The target is the protein required for attachment to host cells, from Desulfobulbaceae, possibly a single domain of it.

Target sequence: MNIYLYAVNDTPRVEKLAASIGPIAGAQVIRLGEDFTFDRCHNRGMRNDDIFVLVLDGVAELKRFLNNKELLADFRLVILLADNSQQMAVQAHALMPRFISHLDRDIDEIICVFERMIRFCGRSER

Starting nanobody, numbered sequentially along the chain: QVQLQESGGGLVQAGGSLRLSCAASGSLSDGFKMGWYRQAPGKQREFVAISSSSYRLYAGSVKGRFTISRDNAKNTVYLQMNSLEPEDTAVYYCNVMDILNNYWGQGTQVTVSA

The predicted pose of the binder on its target:
């Protein structure tokens, strides 16, 4: 299973997040930057059980994903907002994230979310 | 497994009101969110409103006209829709989601005539 981590800015907070997720058993973190494009999303080997993490700095980035939300609909989406704007939070819910929070939340709480998603997420629906 | 039962849709004239209900049965975690999405013919499913233990949020197109409320004792979410317009015509879907699970209702049709 892969965890795709999208972040335009590689701040120390983003680097700490990536380093903390990487040791979780059964996961591989794949970093995506501002050169990410949707035109090859399915050709990159993305699967429905993969986790897509969006670290979003502003409305322009969010709008880019909103304009392509059908391509994200099958992924387990996690949104971390670098901006404390309530407007960002409202608009981000249109992407139907499994989890949404501010990036400045206690990192141990964020890691706990990933541990639960990776270790307890349903395999096949029975 | 969680089962969702939606009700309250129907036909109404512009300016009218409807109240949608969605009851969840089964075991739910305390951290789950309940909300409403809608899909008009030929359009993508869009966010309407969501309620969690700590917040309520609305799409801009419905803010001030629609009110989401939640009865935690019954695991039921309501959508009070006032001042309905023909552009609100859609199938309205209940959604219940937490970190591990994502459940959708069958949808209920809301039709607003001019």
């Amino acid at each position: 299973m892969n965890i795709y981590l999208y972040a335009v800015n590689d701040t120390p907070r983003v680097e700490k997040l990536a380093a903390s997720i990487g040791p979780i058993a059964g996961a591989q973190v794949i970093r995506l930057g501002e050169d990410f494009t949707f035109d090859r999303c399915h050709n990159r080997g993305m699967r429905n059980d993969d986790i897509f993490v969006l670290v979003l700095d502003g409305v322009a980035e969010l709008k880019r994903f909103l304009n392509n939300k059908e391509l994200l609909a099958d992924f387990r989406l996690v949104i971390l907002l670098a901006d404390n704007s309530q407007q960002m939070a409202v608009q981000a819910h249109a992407l139907m994230p499994r989890f949404i929070s501010h990036l400045d939340r206690d990192i141990d709480e964020i890691i706990c979310v990933f541990e639960r998603m990776i270790r307890f997420c349903g395999r096949s629906e029975r | 497994q969680v089962q969702l039962q939606e009700s309250g849709g129907g036909l109404v004239q512009a300016g009218g009101s409807l109240r949608l209900s969605c009851a969840a049965s089964g075991s739910l975690s305390d951290g789950f969110k309940m909300g409403w999405y809608r899909q008009a013919p030929g359009k993508q499913r869009e966010f309407v409103a969501i309620s969690s233990s700590s917040y309520r949020l609305y799409a801009g197109s419905v803010k001030g006209r629609f009110t989401i409320s939640r009865d935690n004792a019954k695991n039921t979410v309501y959508l009070q829709m006032n001042s309905l317009e023909p552009e609100d015509t859609a199938v309205y879907y209940c959604n219940v989601m937490d970190i591990l699970n994502n459940y959708w209702g069958q949808g209920t049709q809301v039709t607003v005539s001019a």

Every structure and change in binding described here is a computational prediction, not an experimental observation.

The first round, L57T/M97Q/L100W, underperforms the starting design in silico. In that template, the binder's CDR2 residue L57 rests against target A89, V90 and H93. In CDR3, M97 lies against target M96 and R98, and L100 against target F120. The variant cannot be placed reliably, so its contacts are unknown. A shorter, more polar threonine or a bulky tryptophan could each disturb a leucine's fit.

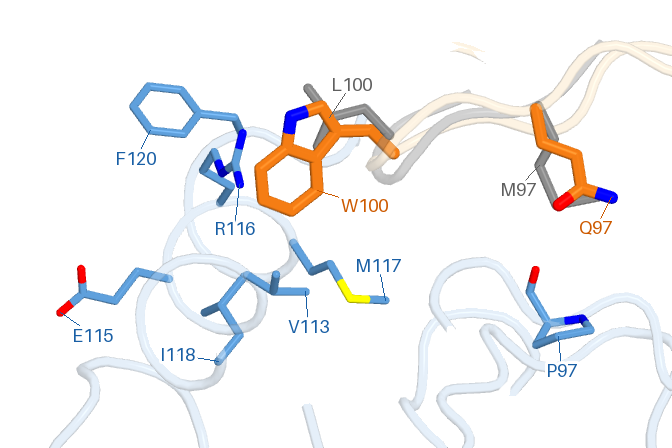
L100W and M97Q near target P97, R116, M117 and F120, with the variant laid onto the earlier design's pose (old side chains gray, new ones orange, target residues blue). Only one of the repeated predictions is pictured each time, with dashes for its possible hydrogen bonds; the text goes by what most predictions agree on, which may be fewer bonds.

M97Y/I99Y also underperforms in silico, and no dependable pose emerges. The binder's I99, in CDR3, normally nestles against V113, R116 and M117 on a target helix. Tyrosines at 97 and 99 put rigid rings where slimmer side chains sat, so crowding is a plausible cause.

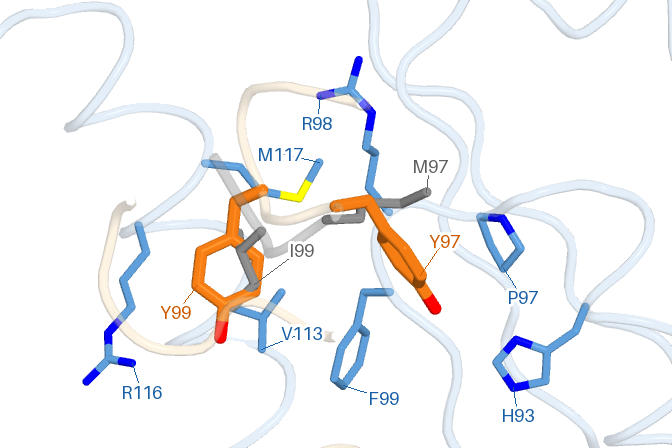
I99Y and M97Y near target P97, R98, V113, R116 and M117.

With K33S/N101G/N102G, the binder underperforms in silico and its position is uncertain. K33, in CDR1, donates a hydrogen bond to the backbone of target P97, which serine is probably too short to reach. The CDR3 asparagines only graze target R98, so replacing them gives up little direct contact, though glycines may loosen the loop.

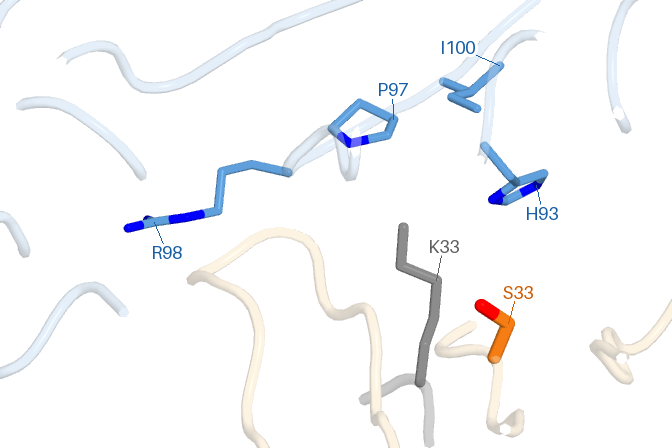
K33S near target H93, P97, R98 and I100.

The next round, K33S/Y58E, underperforms in silico, again without a reliable pose. The binder's Y58, in CDR2, only skims target V90. Suspicion falls on the shared K33S and the bond it presumably sacrifices, although this substitution is never tested alone.

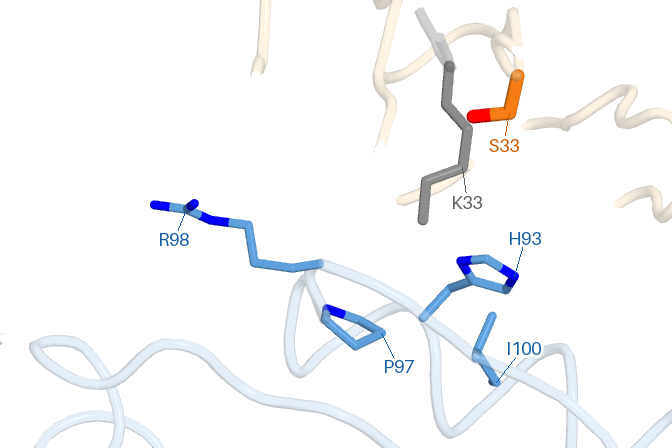
K33S with target H93, P97, R98 and I100 drawn.

D98G/I99L underperforms the template in silico, and the complex is too uncertain to read. The binder's D98 has only marginal contact with target R98, but glycine could make CDR3 floppier. Leucine preserves the greasiness of I99 while moving its branch point, which may spoil the fit against target V113, R116 and M117.

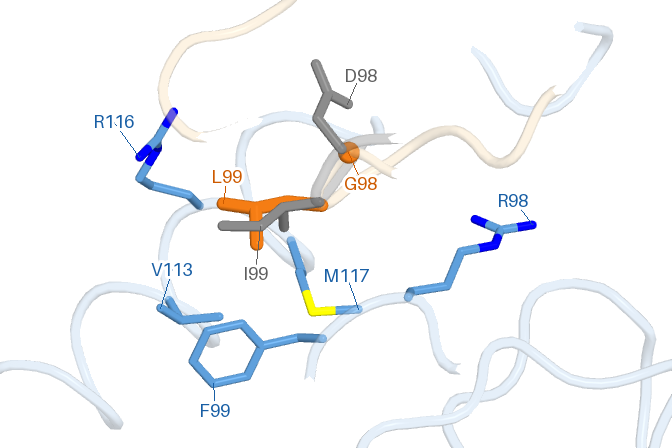
I99L and D98G near target R98, F99, V113, R116 and M117.

For Y55M/D98T/N101Y, the result is a binder that underperforms in silico and has no trustworthy placement. Y55, in CDR2, both leans on target H93 and hydrogen-bonds to it, and methionine has neither the ring nor the hydroxyl. The replaced CDR3 residues were only at the fringe of target R98.

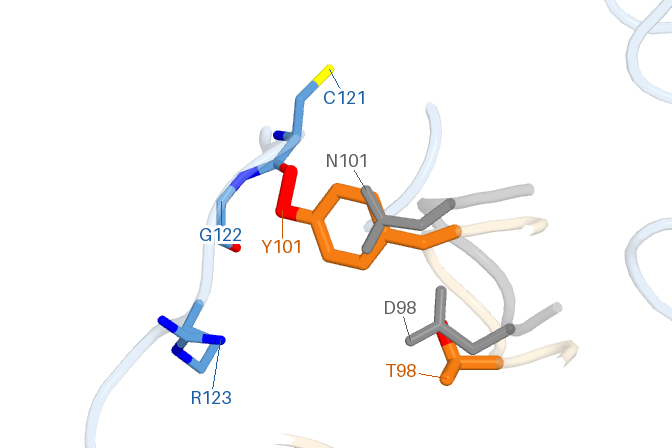
N101Y and D98T near target C121, G122 and R123.

M97L/L100D underperforms in silico, with the pose again unresolved. Aspartate puts a charge where the binder's leucine met the ring of target F120, and shielding a charge from water is costly. Leucine at 97 is also less adaptable than methionine beside target M96 and R98. The starting design remains the template.

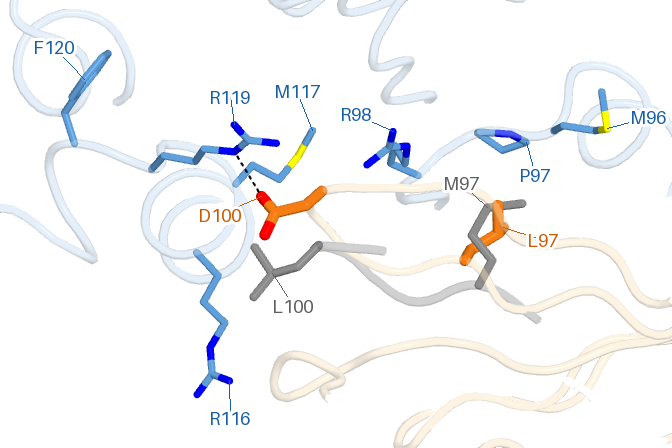
L100D and M97L near target M96, R98, M117 and F120.

D30W/Y58E/N101G outperforms the starting design in silico and becomes the template. In CDR1, D30 had no lasting contact, whereas W30 just reaches target R116. E58 and G101 stay at the edges of target V90 and R98.

Hydrogen bonds shift elsewhere. The binder's K33 switches from the backbone of target P97 to that of target I100, and its N102 bonds to the backbone of target M96. Binder Q44 and Y55 lose their bonds to target E70 and H93. These mixed changes do not clearly explain the gain.

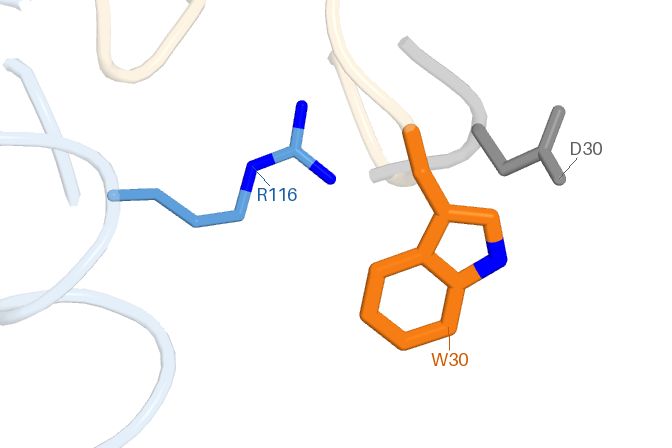
D30W beside target R116, with the old binder laid onto the new pose.

Adding G31P/S54T/L100Q gives a design that outperforms the template in silico and replaces it. G31 made no persistent contact, but P31 sits against target F99 and V113. Proline offers a small nonpolar surface and may stiffen CDR1. Its neighbor W30 now lies against target E109 and C112 and bonds through its backbone to target R116.

In CDR2, T54 comes within grazing distance of target R105. Q100 keeps the contact with target F120, though not the backbone bond L100 had formed to target S124, and the binder's K33 loses its bond to target I100. Better seating of CDR1 is a reasonable explanation for the net gain.

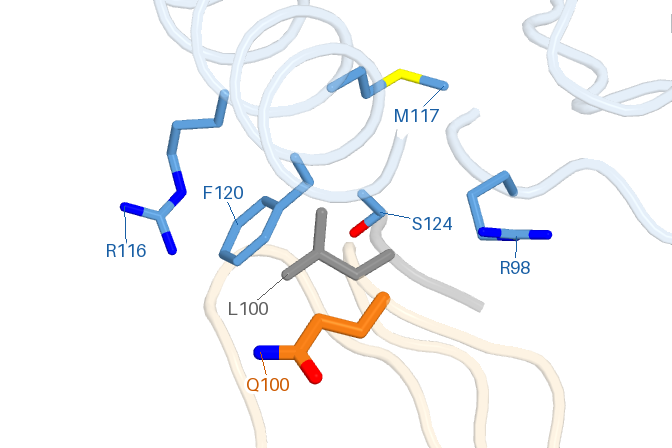
L100Q near target R98, R116, M117, F120 and S124.

F32Y/S53D/N102G outperforms the template in silico, and all three substitutions are carried forward. Binder positions 32 and 102 make no stable contact before or after, and W30 loses touch with target E109 and C112. D53, unlike the serine it replaces in CDR2, lightly contacts target R105. Opposite charges may help there, but the contacts explain little else.

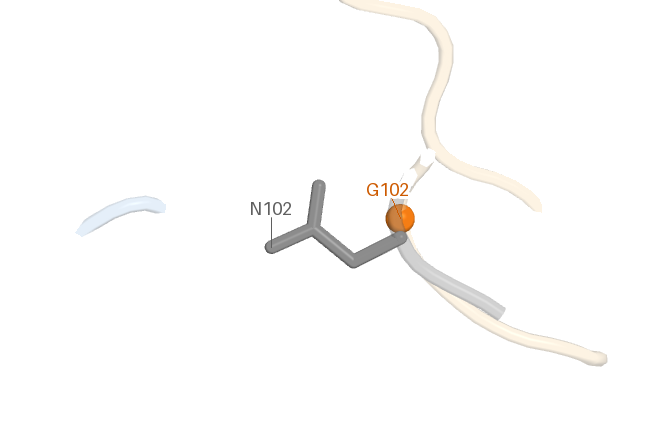
N102G, with no target residue close enough to be drawn.

The round with K33S/Y55V/M97Q underperforms in silico. By now the template's K33 again bonds to the backbone of target P97, while its Y55 bonds to target H93 and rests on H93 and I100. The shorter S33 and V55 keep none of this, and binder I99 loses a backbone bond to target R98. Q97 gains a hydrogen bond to that arginine and T54 settles against target R105, apparently too little to compensate.

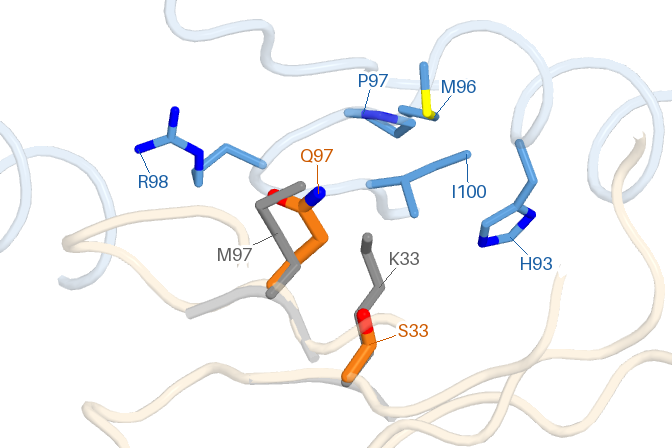
M97Q and K33S near target H93, M96, P97, R98 and I100.

W30D/R56S/Q100F likewise underperforms in silico. D30 keeps the backbone bond to target R116, which does not depend on the side chain, but loses the tryptophan's broad contact with target V113 and R116. F100 still meets target F120 and adds a backbone bond to target R98, while binder position 56 stays out of the interface. The missing tryptophan surface is the likeliest cost.

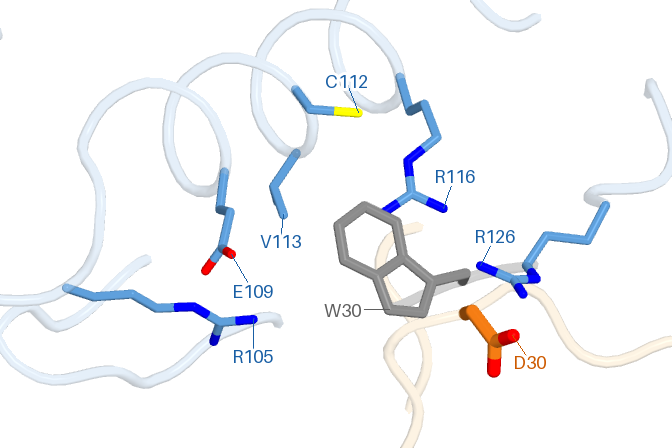
W30D near target E109, C112, V113 and R116.

S52T/M97Q outperforms the template in silico and takes its place. Where M97 simply lay against target R98, Q97 hydrogen-bonds to it, and an amide oxygen is a natural acceptor for arginine. T52 brushes target H93 and I100, which S52 did not. The binder's K33 gains contact with target P97 and I100, although Y55 no longer rests on target H93.

M97Q appeared earlier in two unsuccessful variants, which suggests that its companion substitutions were responsible there.

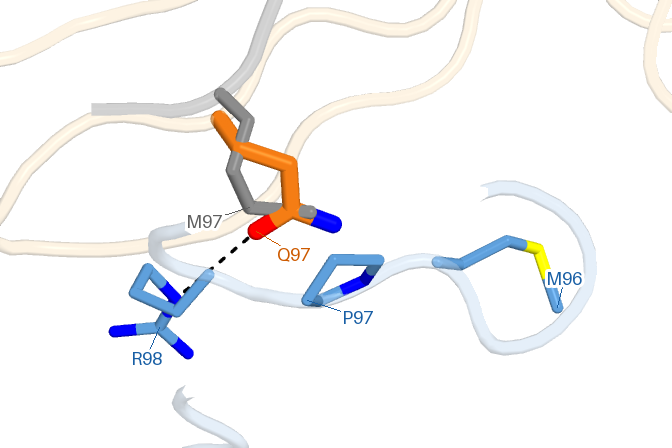
M97Q near target M96, P97 and R98.

With K33Q/Q100L, the design outperforms the template in silico, and both substitutions are kept. Q33 gives up the lysine's nonpolar contact with target P97 and I100 but preserves the bond to the P97 backbone. Unlike serine it has the reach, and it brings no positive charge near target R98. Q100 had drifted to a slight contact with that arginine, whereas the restored leucine lies against target F120. Either change could account for the gain.

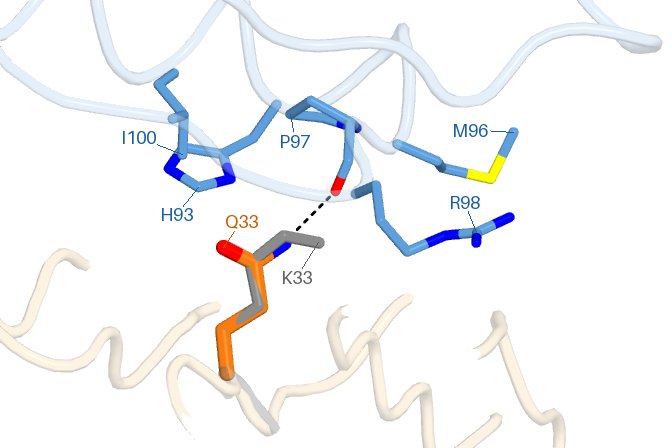
K33Q near target H93, M96, P97, R98 and I100.

Y55Q/I99M underperforms in silico by a wide margin. Q55 loses the tyrosine's hydrogen bond to target H93 and merely skims target A89. The template's I99 touches target R116, M117 and F120, while the more flexible M99 trades F120 for V113. Binder W30 also loses its side-chain contact with target R116, and framework K63 its bond to target Q86. The scattered losses suggest a poorer fit across the interface.

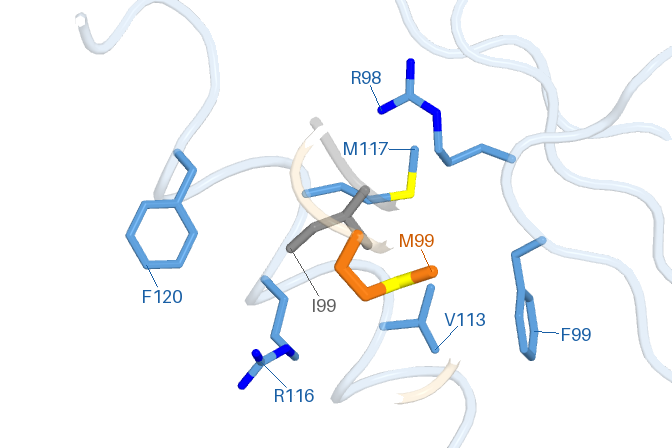
I99M near target V113, R116, M117 and F120.

Q97F/I99D greatly underperforms in silico and yields no credible pose. The binder's Q97 lay against target P97 and R98 and bonded to the arginine, a bond that phenylalanine's side chain cannot reproduce. Aspartate at 99 brings charge to the nonpolar surface of target M117 and F120, which nearby R116 may be unable to offset.

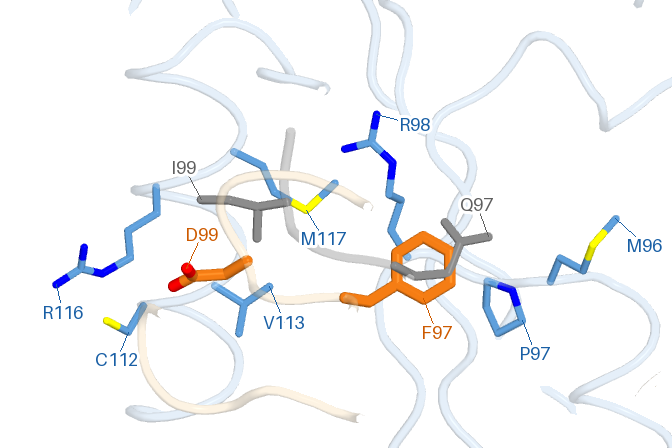
I99D and Q97F near target P97, R98, V113, R116 and M117.

S29K/Y55F/L57F, too, underperforms heavily in silico. Without a hydroxyl, F55 loses the bond to target H93 and lies against target I100 and S101 instead. F57 retains target A89 and V90 but loses the leucine's contact with Q86. In CDR1, K29 reaches target F120, where S29 only grazed R116, and binder T54 gains a bond to target R105. These additions apparently cannot make up for the changes at 55 and 57, and lysine may also be unwelcome near the target's arginines.

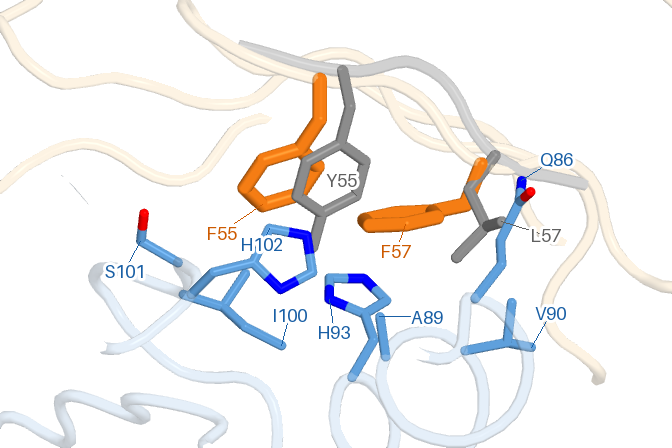
L57F and Y55F near target Q86, A89, V90, H93 and I100.

The best design overall is the template reached with K33Q/Q100L. It far outperforms the starting nanobody in silico, and its interface is modelled with confidence.

Final sequence: QVQLQESGGGLVQAGGSLRLSCAASGSLSWPYQMGWYRQAPGKQREFVAISTDTYRLEAGSVKGRFTISRDNAKNTVYLQMNSLEPEDTAVYYCNVQDILGGYWGQGTQVTVSA

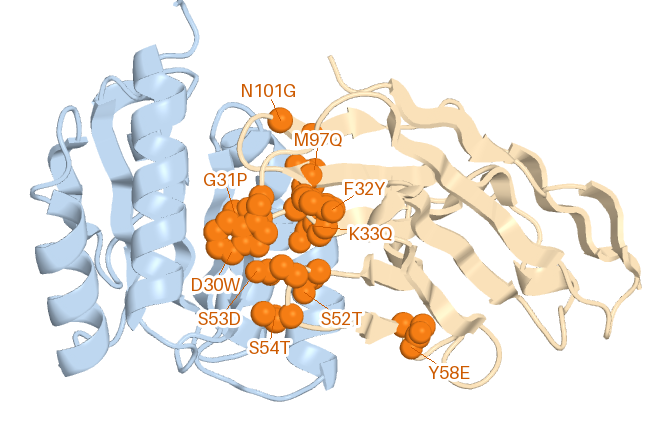
The whole final complex, with the target pale blue, the binder pale orange and side chains that differ from the start as orange spheres.

Because substitutions always came in groups, the preferences at individual positions are inferences. On the target surface formed by F99, V113, R116, M117 and F120, the predictions favor nonpolar binder side chains: tryptophan at 30, proline at 31, isoleucine at 99 and leucine at 100, where glutamine is also tolerated. Along the target's P97–R98 loop, they favor polar side chains with enough reach, with glutamine at both 33 and 97.

Around target Q86, A89, V90 and H93, the predictions favor keeping the binder's Y55, hydroxyl included, and L57. Binder Y37, F47, I50, K63 and W104 complete the contacts with this helix and the adjoining M96. An acidic residue at binder 53 suits target R105, with which it forms a salt bridge in the final model.

The predictions argue against shortening binder 33 to serine, placing aromatic rings at 97, introducing aspartate at 99 or 100, and replacing Y55, L57 or I99, even with close chemical relatives.